Client: How does an antibody grip a surface rich in asparagine, threonine and charged side chains, where polar groups must trade water for well-placed partners? My target is an Spx/MgsR family RNA polymerase-binding regulatory protein from Sphingobacteriaceae.

Target sequence: MKAKIFGIPNCNSVKKARTWLKDNNIEEDFHDFKKMGIDREHLKKWTAEFGWESVLNRKGTTWRNLDQTVKDKVVDEDSAINLMLENTSAIKRPVVESKKGNTIGYDESIFETTYL

Starting Fv: VH: EVKLHQSGAELVNPGASVKISCKAPGYDDDDQRVEWVKQRPGHGLEWIGEIDLSDGKTNYNEKFKDKATFTADTSSNTAYMQLSSLTSDDSAVYYCAKIRDLYWGQGTTVTVSS VL: DIELTQSPSSMYASLGERVTITCKASQDVSNRLNWFQQKPGKSPKTLIYHADKLVDGVPSRFSGSGSGQDYSLIISSLEFEDMGIYYCLQDKKVPWTFGGGTKLELK

Computed backbone of the complex, before any changes:
């Protein structure tokens, strides 16, 4: 089985997820948000599956440092996707995709039940 | 609670260089930028610049571009600042900070002997 | 560079007194104005970010106000542990710049 993992490489949750995948002999292909950005189709898929409120990280520094007028415009899936296209650091990480399922964030027990 | 840990005090000769480290413990901040700040009595606080640990990109205050050099070790979440060609004007407390995350290091005192 | 002018440079106040410290920017900083406290021998501690947003764990007697070029830090009822030096910082435009500080001492 091969997984695709999306995130920022030195983020602690991403490191934990990549280590877990490697320790469980799961091949992974890493998508670095800062180098590669993200397209609307991936964000639409993730927001449809998890809800935009779960995909958009509003508890982090990227969100906190946005102008309030920008934050006030985020009221639905489309506005959240538009913000995340322009601010990939606001996407909750890691996102992991595989044929066995998708996850958002790192949780060891969720990874065990999903990918093992 | 100390989120950033800086290397210890330095006593150095004029003309020398010094390298200060700033280690962040592992945590899930989405912002990977570390700021450097100089504090001297009578001169207040000065922003030296910043380095992004995720890609090594730097942004220097023009005043310090020929004095300070930032580097990073992304595997250990450690930022470094090297100060070169030291003079008495470089004697100060130097902070690393994640100002956007509201954290400051404990400071590193550099004393350039006269 | 954006210059920040703090007033007063130092002051004495009594316990329970309302204290106001001001920070004037040389140009609009669009509420990108932060306040921090520094006690002797200690690193700075951020109190207020984005002009009026209180950092979690900071006592509610601290508040910030202002817009454009004119900002204030307010301590509604001064307590003994509030002694120290208070600084403003703008993060609107690089290079980021600090106010000159306000030393707050108890009478």
């Amino acid at each position: 089985m091969k997984a695709k993992i999306f995130g920022i490489p030195n983020c602690n949750s991403v490191k934990k997820a990549r280590t877990w995948l490697k320790d469980n002999n799961i091949e992974e292909d890493f998508h670095d948000f800062k180098k590669m950005g993200i397209d609307r189709e991936h964000l639409k898929k993730w927001t449809a599956e998890f809800g935009w409120e779960s995909v958009l990280n509003r508890k982090g520094t990227t969100w906190r440092n946005l102008d309030q007028t920008v934050k006030d415009k985020v009221v639905d899936e489309d506005s959240a996707i538009n913000l995340m296209l322009e601010n990939t650091s606001a996407i909750k990480r890691p996102v992991v995709e595989s044929k066995k399922g998708n996850t958002i964030g790192y949780d060891e027990s969720i990874f065990e039940t999903t990918y093992l | 609670e100390v989120k950033l840990h800086q290397s210890g005090a330095e006593l150095v000769n004029p003309g020398a260089s010094v390298k200060i480290s700033c280690k962040a413990p592992g945590y899930d901040d989405d912002d990977q930028r570390v700021e450097w700040v100089k504090q001297r009595p009578g001169h207040g606080l000065e922003w030296i610049g910043e380095i992004d640990l995720s890609d090594g990109k730097t942004n220097y205050n023009e005043k310090f571009k020929d004095k300070a050099t930032f580097t990073a070790d992304t595997s250990s979440n450690t930022a470094y600042m090297q100060l070169s060609s030291l003079t008495s004007d470089d004697s100060a407390v130097y902070y690393c900070a994640k100002i956007r995350d509201l954290y400051w290091g404990q400071g590193t005192t550099v004393t350039v002997s006269s | 560079d954006i210059e920040l002018t703090q007033s007063p440079s130092s002051m004495y106040a009594s316990l329970g007194e309302r204290v106001t410290i001001t920070c004037k920017a040389s140009q609009d900083v669009s509420n990108r104005l932060n306040w921090f406290q520094q006690k002797p021998g200690k690193s700075p501690k951020t109190l207020i970010y984005h002009a009026d947003k209180l950092v979690d764990g900071v006592p509610s007697r601290f508040s910030g106000s202002g817009s454009g070029q004119d900002y204030s830090l307010i301590i509604s009822s001064l307590e003994f542990e509030d002694m120290g030096i208070y600084y403003c910082l703008q993060d609107k435009k690089v290079p980021w710049t600090f106010g000159g500080g306000t030393k707050l001492e108890l009478k």

Consultant: It takes matching geometry as well as charge. Every structure here is predicted, and the binding verdicts rest on calculations from those structures, without measurement. Numbering runs sequentially along each chain. HC and LC mark the antibody's heavy and light chains, and unmarked residues belong to the target. Each candidate is compared with the template, the best design so far.

Client: Take HC D30E/S54L. In CDR-H1, HC Asp30 lies against Gly60 and hydrogen-bonds to the Thr61 and Thr62 backbone and the Thr62 side chain. In CDR-H2, HC Ser54 grazes Ile8, Asn10 and Lys34.

Consultant: Predicted affinity falls sharply, and no reliable binding pose emerges. The longer glutamate may overshoot its partners, but the leucine could also be responsible.

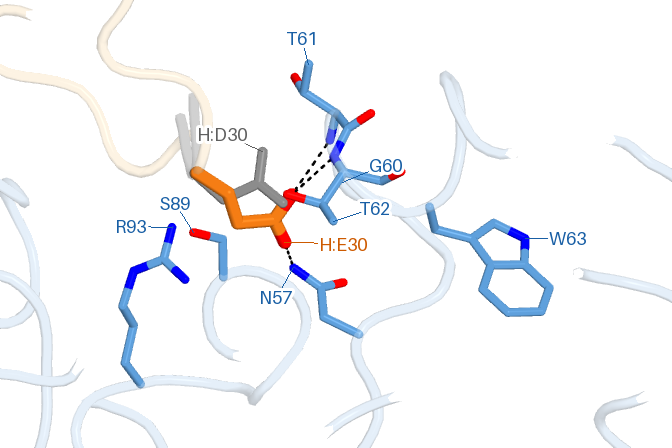
HC D30E near Gly60, Thr61 and Thr62, with the old side chain gray, the new one orange and the target blue. Dashes in these pictures mark polar contacts in a single prediction; a bond that most other predictions lack is treated as absent in the text.

Client: What about LC R32Y? This CDR-L1 arginine forms a salt bridge with Asp67 and a hydrogen bond to the Asn65 backbone.

Consultant: The calculation strongly disfavors it, and the antibody's placement becomes uncertain. Tyrosine can donate a hydrogen bond but has no positive charge for Asp67, which probably matters.

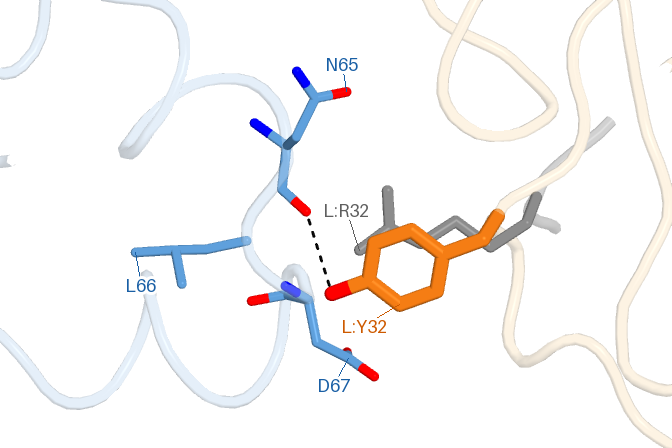
LC R32Y beside Asn65, Leu66 and Asp67.

Client: And HC R100T, in CDR-H3? The arginine rests against Asn65, while its backbone hydrogen-bonds to Arg64.

Consultant: Predicted affinity is far lower, with no dependable model of the complex. Threonine is short and branched, so it may fail to reach Asn65 or may reshape the loop.

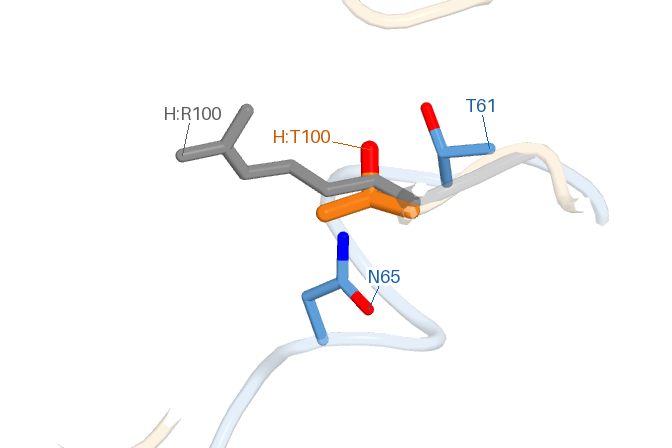
HC R100T with Thr61 and Asn65.

Client: Next door is HC D101N. The aspartate sits against Thr61, hydrogen-bonds to it and forms a salt bridge with Arg64.

Consultant: Predicted affinity rises, making this the template. Asparagine keeps the Thr61 contacts and gives up the salt bridge. Meanwhile, the HC Asp28 backbone gains a hydrogen bond to Arg93, and HC Asp30 meets Ser89. An exposed salt bridge can be worth little once shedding water is paid for, and the neutral amide may let the loops settle better.

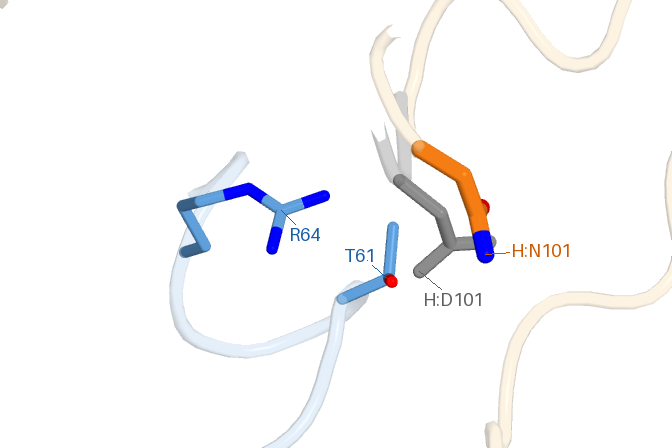
HC D101N beside Thr61 and Arg64.

Client: Suppose we take HC V34M/N101D. HC Val34 in CDR-H1 has no lasting target contact, and HC Asn101 has those with Thr61.

Consultant: That pair is predicted to diminish binding. Methionine also stays off the target. The Arg64 salt bridge returns, while the recent Arg93 and Ser89 contacts vanish. This mirrors the previous result and points to the aspartate, though methionine may contribute.

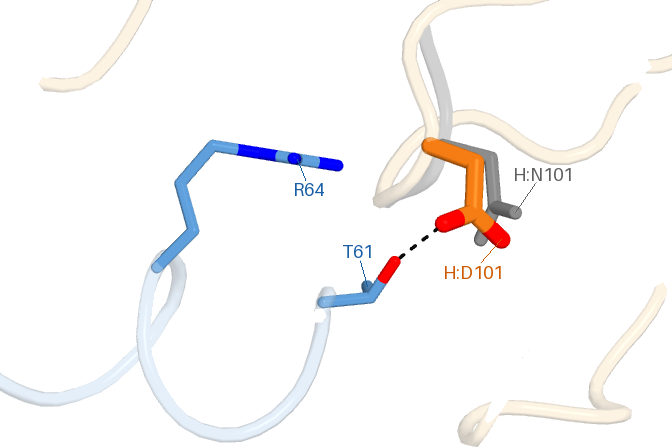
HC N101D with Thr61 and Arg64.

Client: How does HC Q32N/S54D fare? In the template, HC Gln32 of CDR-H1 touches Asn10 and hydrogen-bonds to the Pro9 backbone. HC Ser54 only skims Pro9, Asn10 and Lys34.

Consultant: Predicted affinity is higher, so both mutations enter the template. HC Asn32 hardly reaches Asn10, but HC Asp54 settles against Ile8 and Lys34, where its charge plausibly suits the lysine. HC Tyr27 gains contact with Asn10 and Cys11, and HC Asp29 bonds to the Thr61 backbone, although the HC Asp28 bond to Arg93 goes. Neither mutation can take the credit alone.

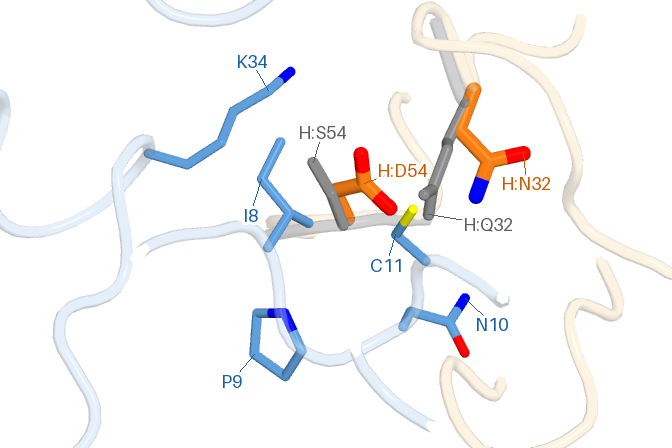
HC Q32N/S54D near Ile8, Pro9, Asn10 and Lys34.

Client: Consider HC D30M. The aspartate now hydrogen-bonds to Asn57 as well as Thr62 and the backbone of both threonines.

Consultant: Predicted affinity drops steeply. Methionine merely leans on Thr61, and HC Asp29 and HC Asp31 lose their hold on that residue. New bonds from HC Asp28 to Asn12 and Ser13 do not make up the difference. A largely nonpolar side chain apparently cannot replace the carboxylate's hydrogen bonds.

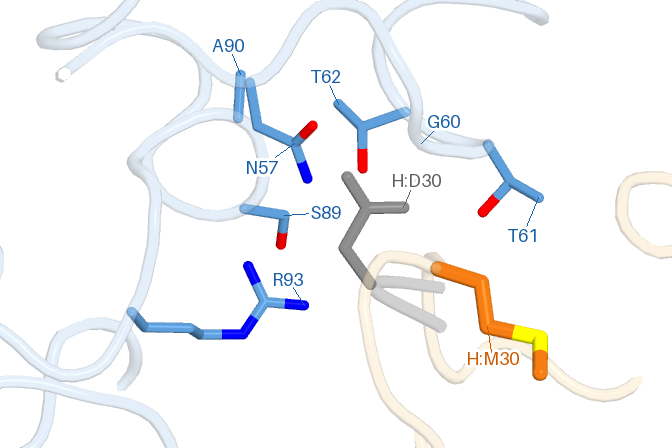
HC D30M among Asn57, Gly60, Thr61 and Thr62.

Client: What of HC D28G/N32K? HC Asp28 only brushes Asn12, as HC Asn32 does Asn10.

Consultant: The pair is heavily disfavored by the calculation. Glycine remains marginal at Asn12, and lysine at Asn10 and Cys11. HC Tyr27 loses its packing on Asn10 and Cys11, and HC Asp29 its Thr61 backbone bond. Added flexibility or the changed charge may unsettle CDR-H1, so even lightly contacting residues could matter through loop shape.

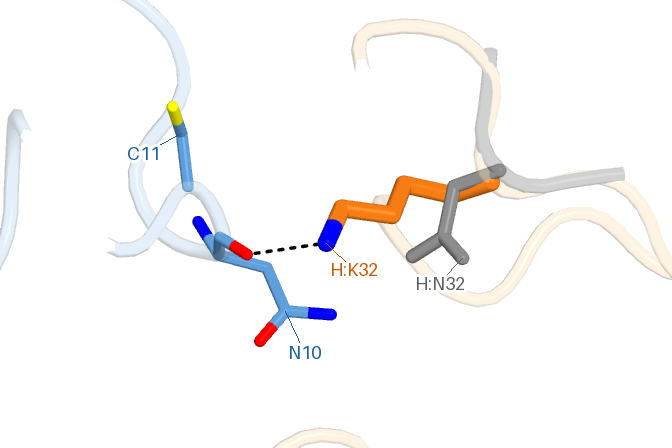
HC N32K near Asn10 and Cys11.

Client: Then HC L102F, in CDR-H3, where leucine scarcely reaches Arg64?

Consultant: Predicted affinity is essentially unchanged, and the template stays. Phenylalanine lies against Arg64, and HC Asp28 against Asn12. Aromatic rings often pair well with arginine, but the extra contact brings no clear benefit here.

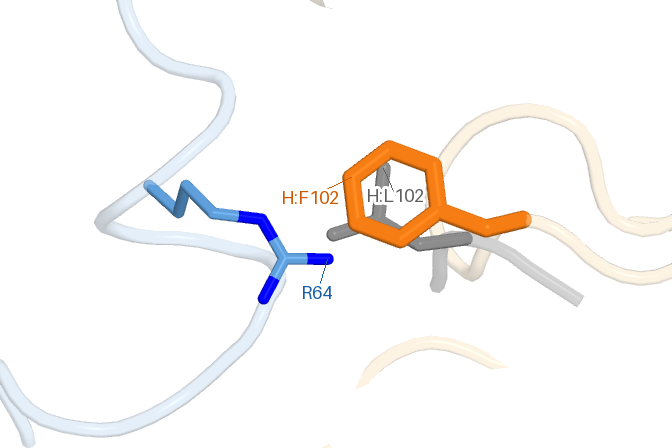
HC L102F beside Arg64.

Client: How about HC Y27V/L102F? Besides that same leucine, it replaces the CDR-H1 tyrosine that touches Asn10 and Cys11, hydrogen-bonds to Arg93 and binds Asn12 through its backbone.

Consultant: This combination is predicted to boost binding and becomes the template. Valine keeps the backbone bonds to Asn12 while surrendering the ring's contacts, and phenylalanine again meets Arg64. Since HC L102F alone is neutral, valine is the likely cause, alone or in partnership. The contacts do not explain the gain, though a smaller residue might ease the loop's fit.

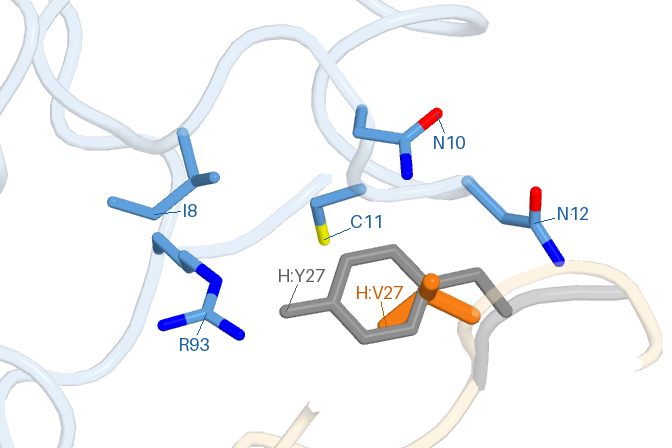
HC Y27V near Asn10, Cys11, Asn12 and Arg93.

Client: Now HC D30N/D55A. HC Asp30 still hydrogen-bonds to Thr61 and Thr62, and HC Asp55 in CDR-H2 rests on Lys34.

Consultant: Predicted affinity is much lower, and no convincing pose is found. Asparagine swaps an accepting oxygen for a donor group, which may mismatch the threonine backbone. Alanine also removes a negative charge near Lys34, so the cause could be either or both.

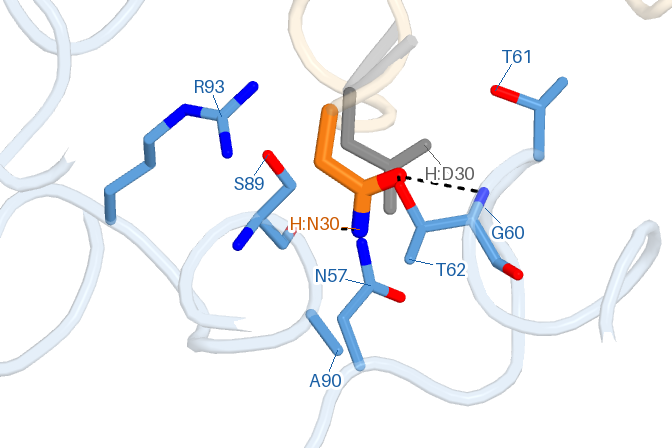
HC D30N near Gly60, Thr61 and Thr62.

Client: And HC D31R with LC R32S? HC Asp31 in CDR-H1 contacts Thr61. LC Arg32 bonds to the Asn65 backbone and side chain and pairs with Asp67.

Consultant: The calculation disfavors this by a wide margin. HC Arg31 still meets Thr61, and the HC Asp30 backbone gains a bond to Arg93, but LC Ser32 has no lasting contact. Losing the light-chain anchor is a plausible cause, although the charge reversal may hurt too.

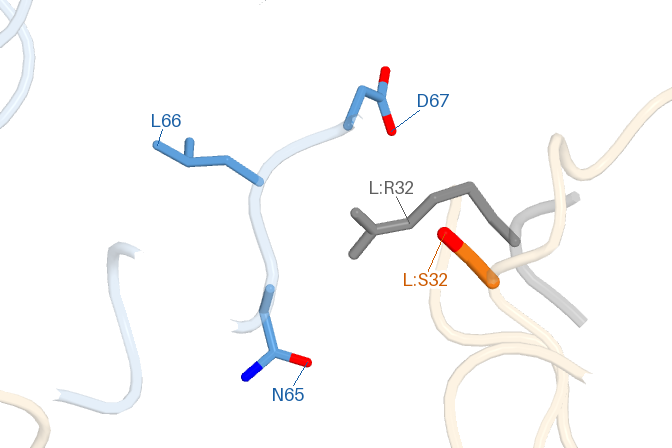
LC R32S with Asn65, Leu66 and Asp67.

Client: What happens with HC D54W/N101G? HC Asp54 lies against Ile8 and Lys34, and HC Asn101 hydrogen-bonds to Thr61.

Consultant: Predicted affinity falls a long way. Tryptophan adds contact with Asn10, but glycine only skims Thr61 and Arg64. Bonds to Asn12 from HC Val27 and HC Asp28 are lost, as is the HC Asp29 bond to the Thr61 backbone, while HC Gly26 picks up Asn12. The bulky ring or the missing amide may shift the antibody.

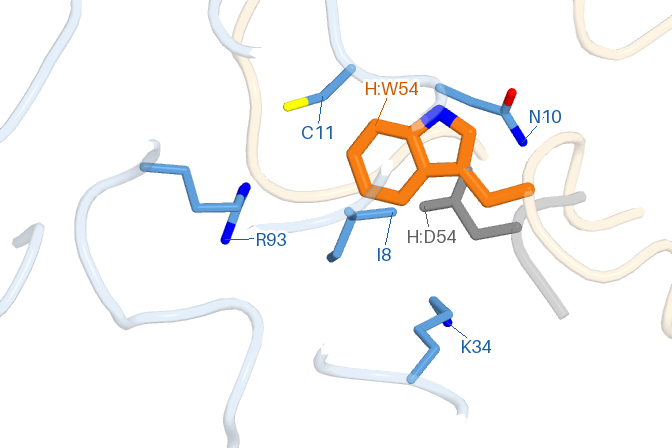
HC D54W near Ile8, Asn10 and Lys34.

Client: What about LC R32F, replacing the arginine that holds Asn65 and Asp67?

Consultant: It is predicted to diminish binding greatly. The ring lies against both residues but cannot hydrogen-bond to them. LC Lys92 takes up a salt bridge with Asp67, which suggests that nearby positive charge alone cannot substitute for the arginine.

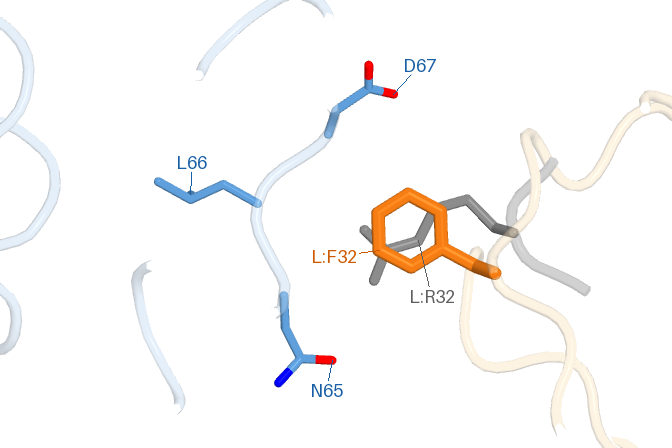
LC R32F beside Asn65 and Asp67.

Client: And HC D31A, where the aspartate's only contact is with Thr61?

Consultant: Predicted affinity is far lower. Alanine hardly reaches Thr61, and HC Arg33 now sits close to the like-charged Lys34. Extra contacts from LC Arg32 to Asn65 and Leu66 do not compensate. The aspartate may both support Thr61 and offset positive charge nearby.

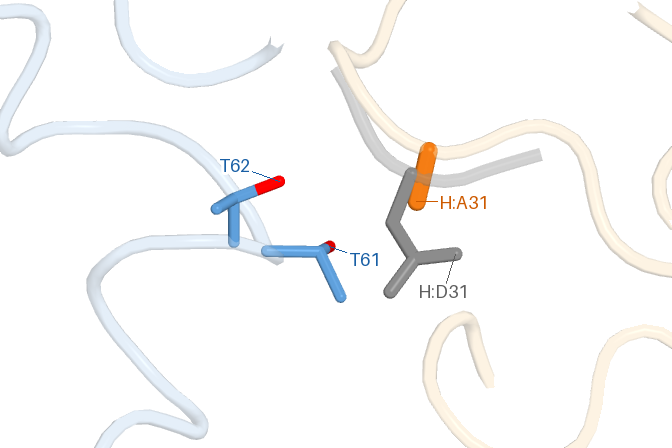
HC D31A near Thr61 and Thr62.

Client: Take LC R32N, again in place of the arginine bonded to Asn65 and Asp67.

Consultant: Here predicted affinity falls markedly. Asparagine just grazes Asp67, and the distant HC Val27 loses its backbone-to-backbone bond with Asn12. Polarity without arginine's reach and charge seems insufficient.

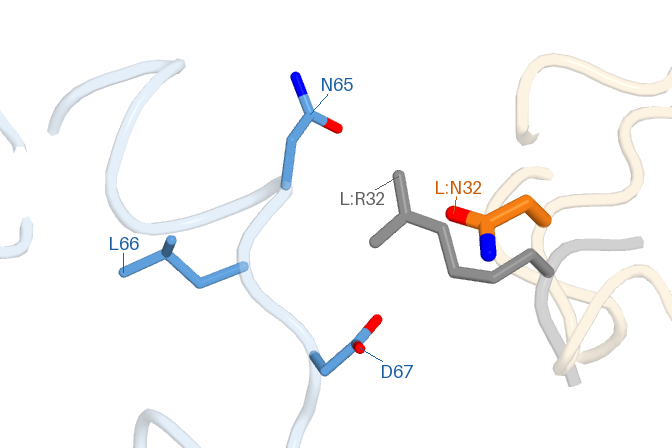
LC R32N with Asn65 and Asp67.

Client: And HC D30L, replacing the aspartate that touches Gly60 and bonds to Thr61 and Thr62?

Consultant: It is strongly disfavored by the calculation, which yields no trustworthy pose. Leucine has a similar branched shape but no acceptor atoms, so it probably leaves the target's donors unsatisfied.

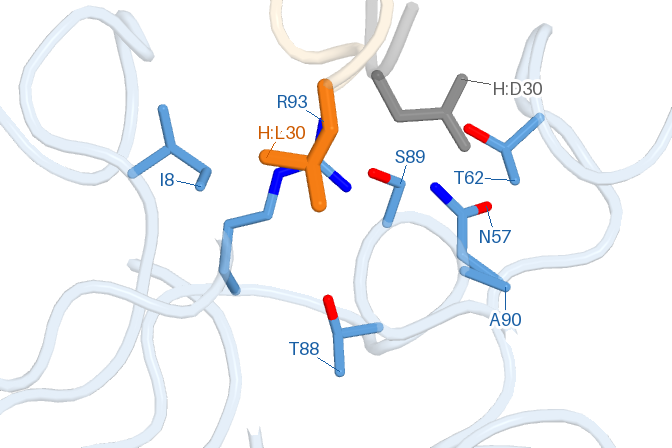
HC D30L near Asn57, Thr62 and Arg93.

Client: Which design comes out best overall?

Consultant: The one carrying HC Y27V/Q32N/S54D/D101N/L102F. Its predicted affinity is far higher than the starting design's, and its interface is modelled with confidence.

Final Fv: VH: EVKLHQSGAELVNPGASVKISCKAPGVDDDDNRVEWVKQRPGHGLEWIGEIDLDDGKTNYNEKFKDKATFTADTSSNTAYMQLSSLTSDDSAVYYCAKIRNFYWGQGTTVTVSS VL: DIELTQSPSSMYASLGERVTITCKASQDVSNRLNWFQQKPGKSPKTLIYHADKLVDGVPSRFSGSGSGQDYSLIISSLEFEDMGIYYCLQDKKVPWTFGGGTKLELK

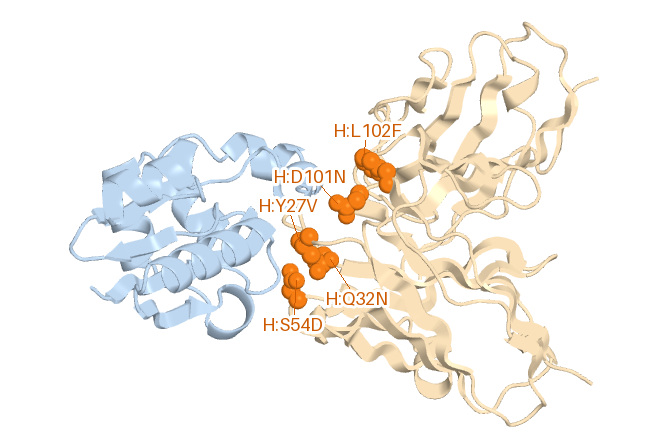
The whole final complex, with the target pale blue, the binder pale orange and side chains that differ from the start as orange spheres.

Client: So what does this target want from a binder?

Consultant: The predictions favor precise polar anchors. HC Asp30 supplies a short carboxylate to Thr61 and Thr62, flanked by HC Asp29 and HC Asp31. LC Arg32 gives Asn65 and Asp67 a long, positively charged donor, and HC Arg100 also rests on Asn65. At HC 101, a neutral amide bonded to Thr61 is preferred to aspartate, even at the cost of a salt bridge.

Around Lys34, the favored design places HC Asp52, HC Asp54 and HC Asp55, though their individual worth is untested. At HC 27, valine appears sufficient, with the backbone binding Asn12, and either leucine or phenylalanine is tolerated at HC 102. The calculations argue against nonpolar replacements at HC 30, trimming HC Asp31 or HC Arg100, and swapping LC Arg32 for an aromatic or short polar residue. Added contact is a poor predicted trade when it costs these anchors.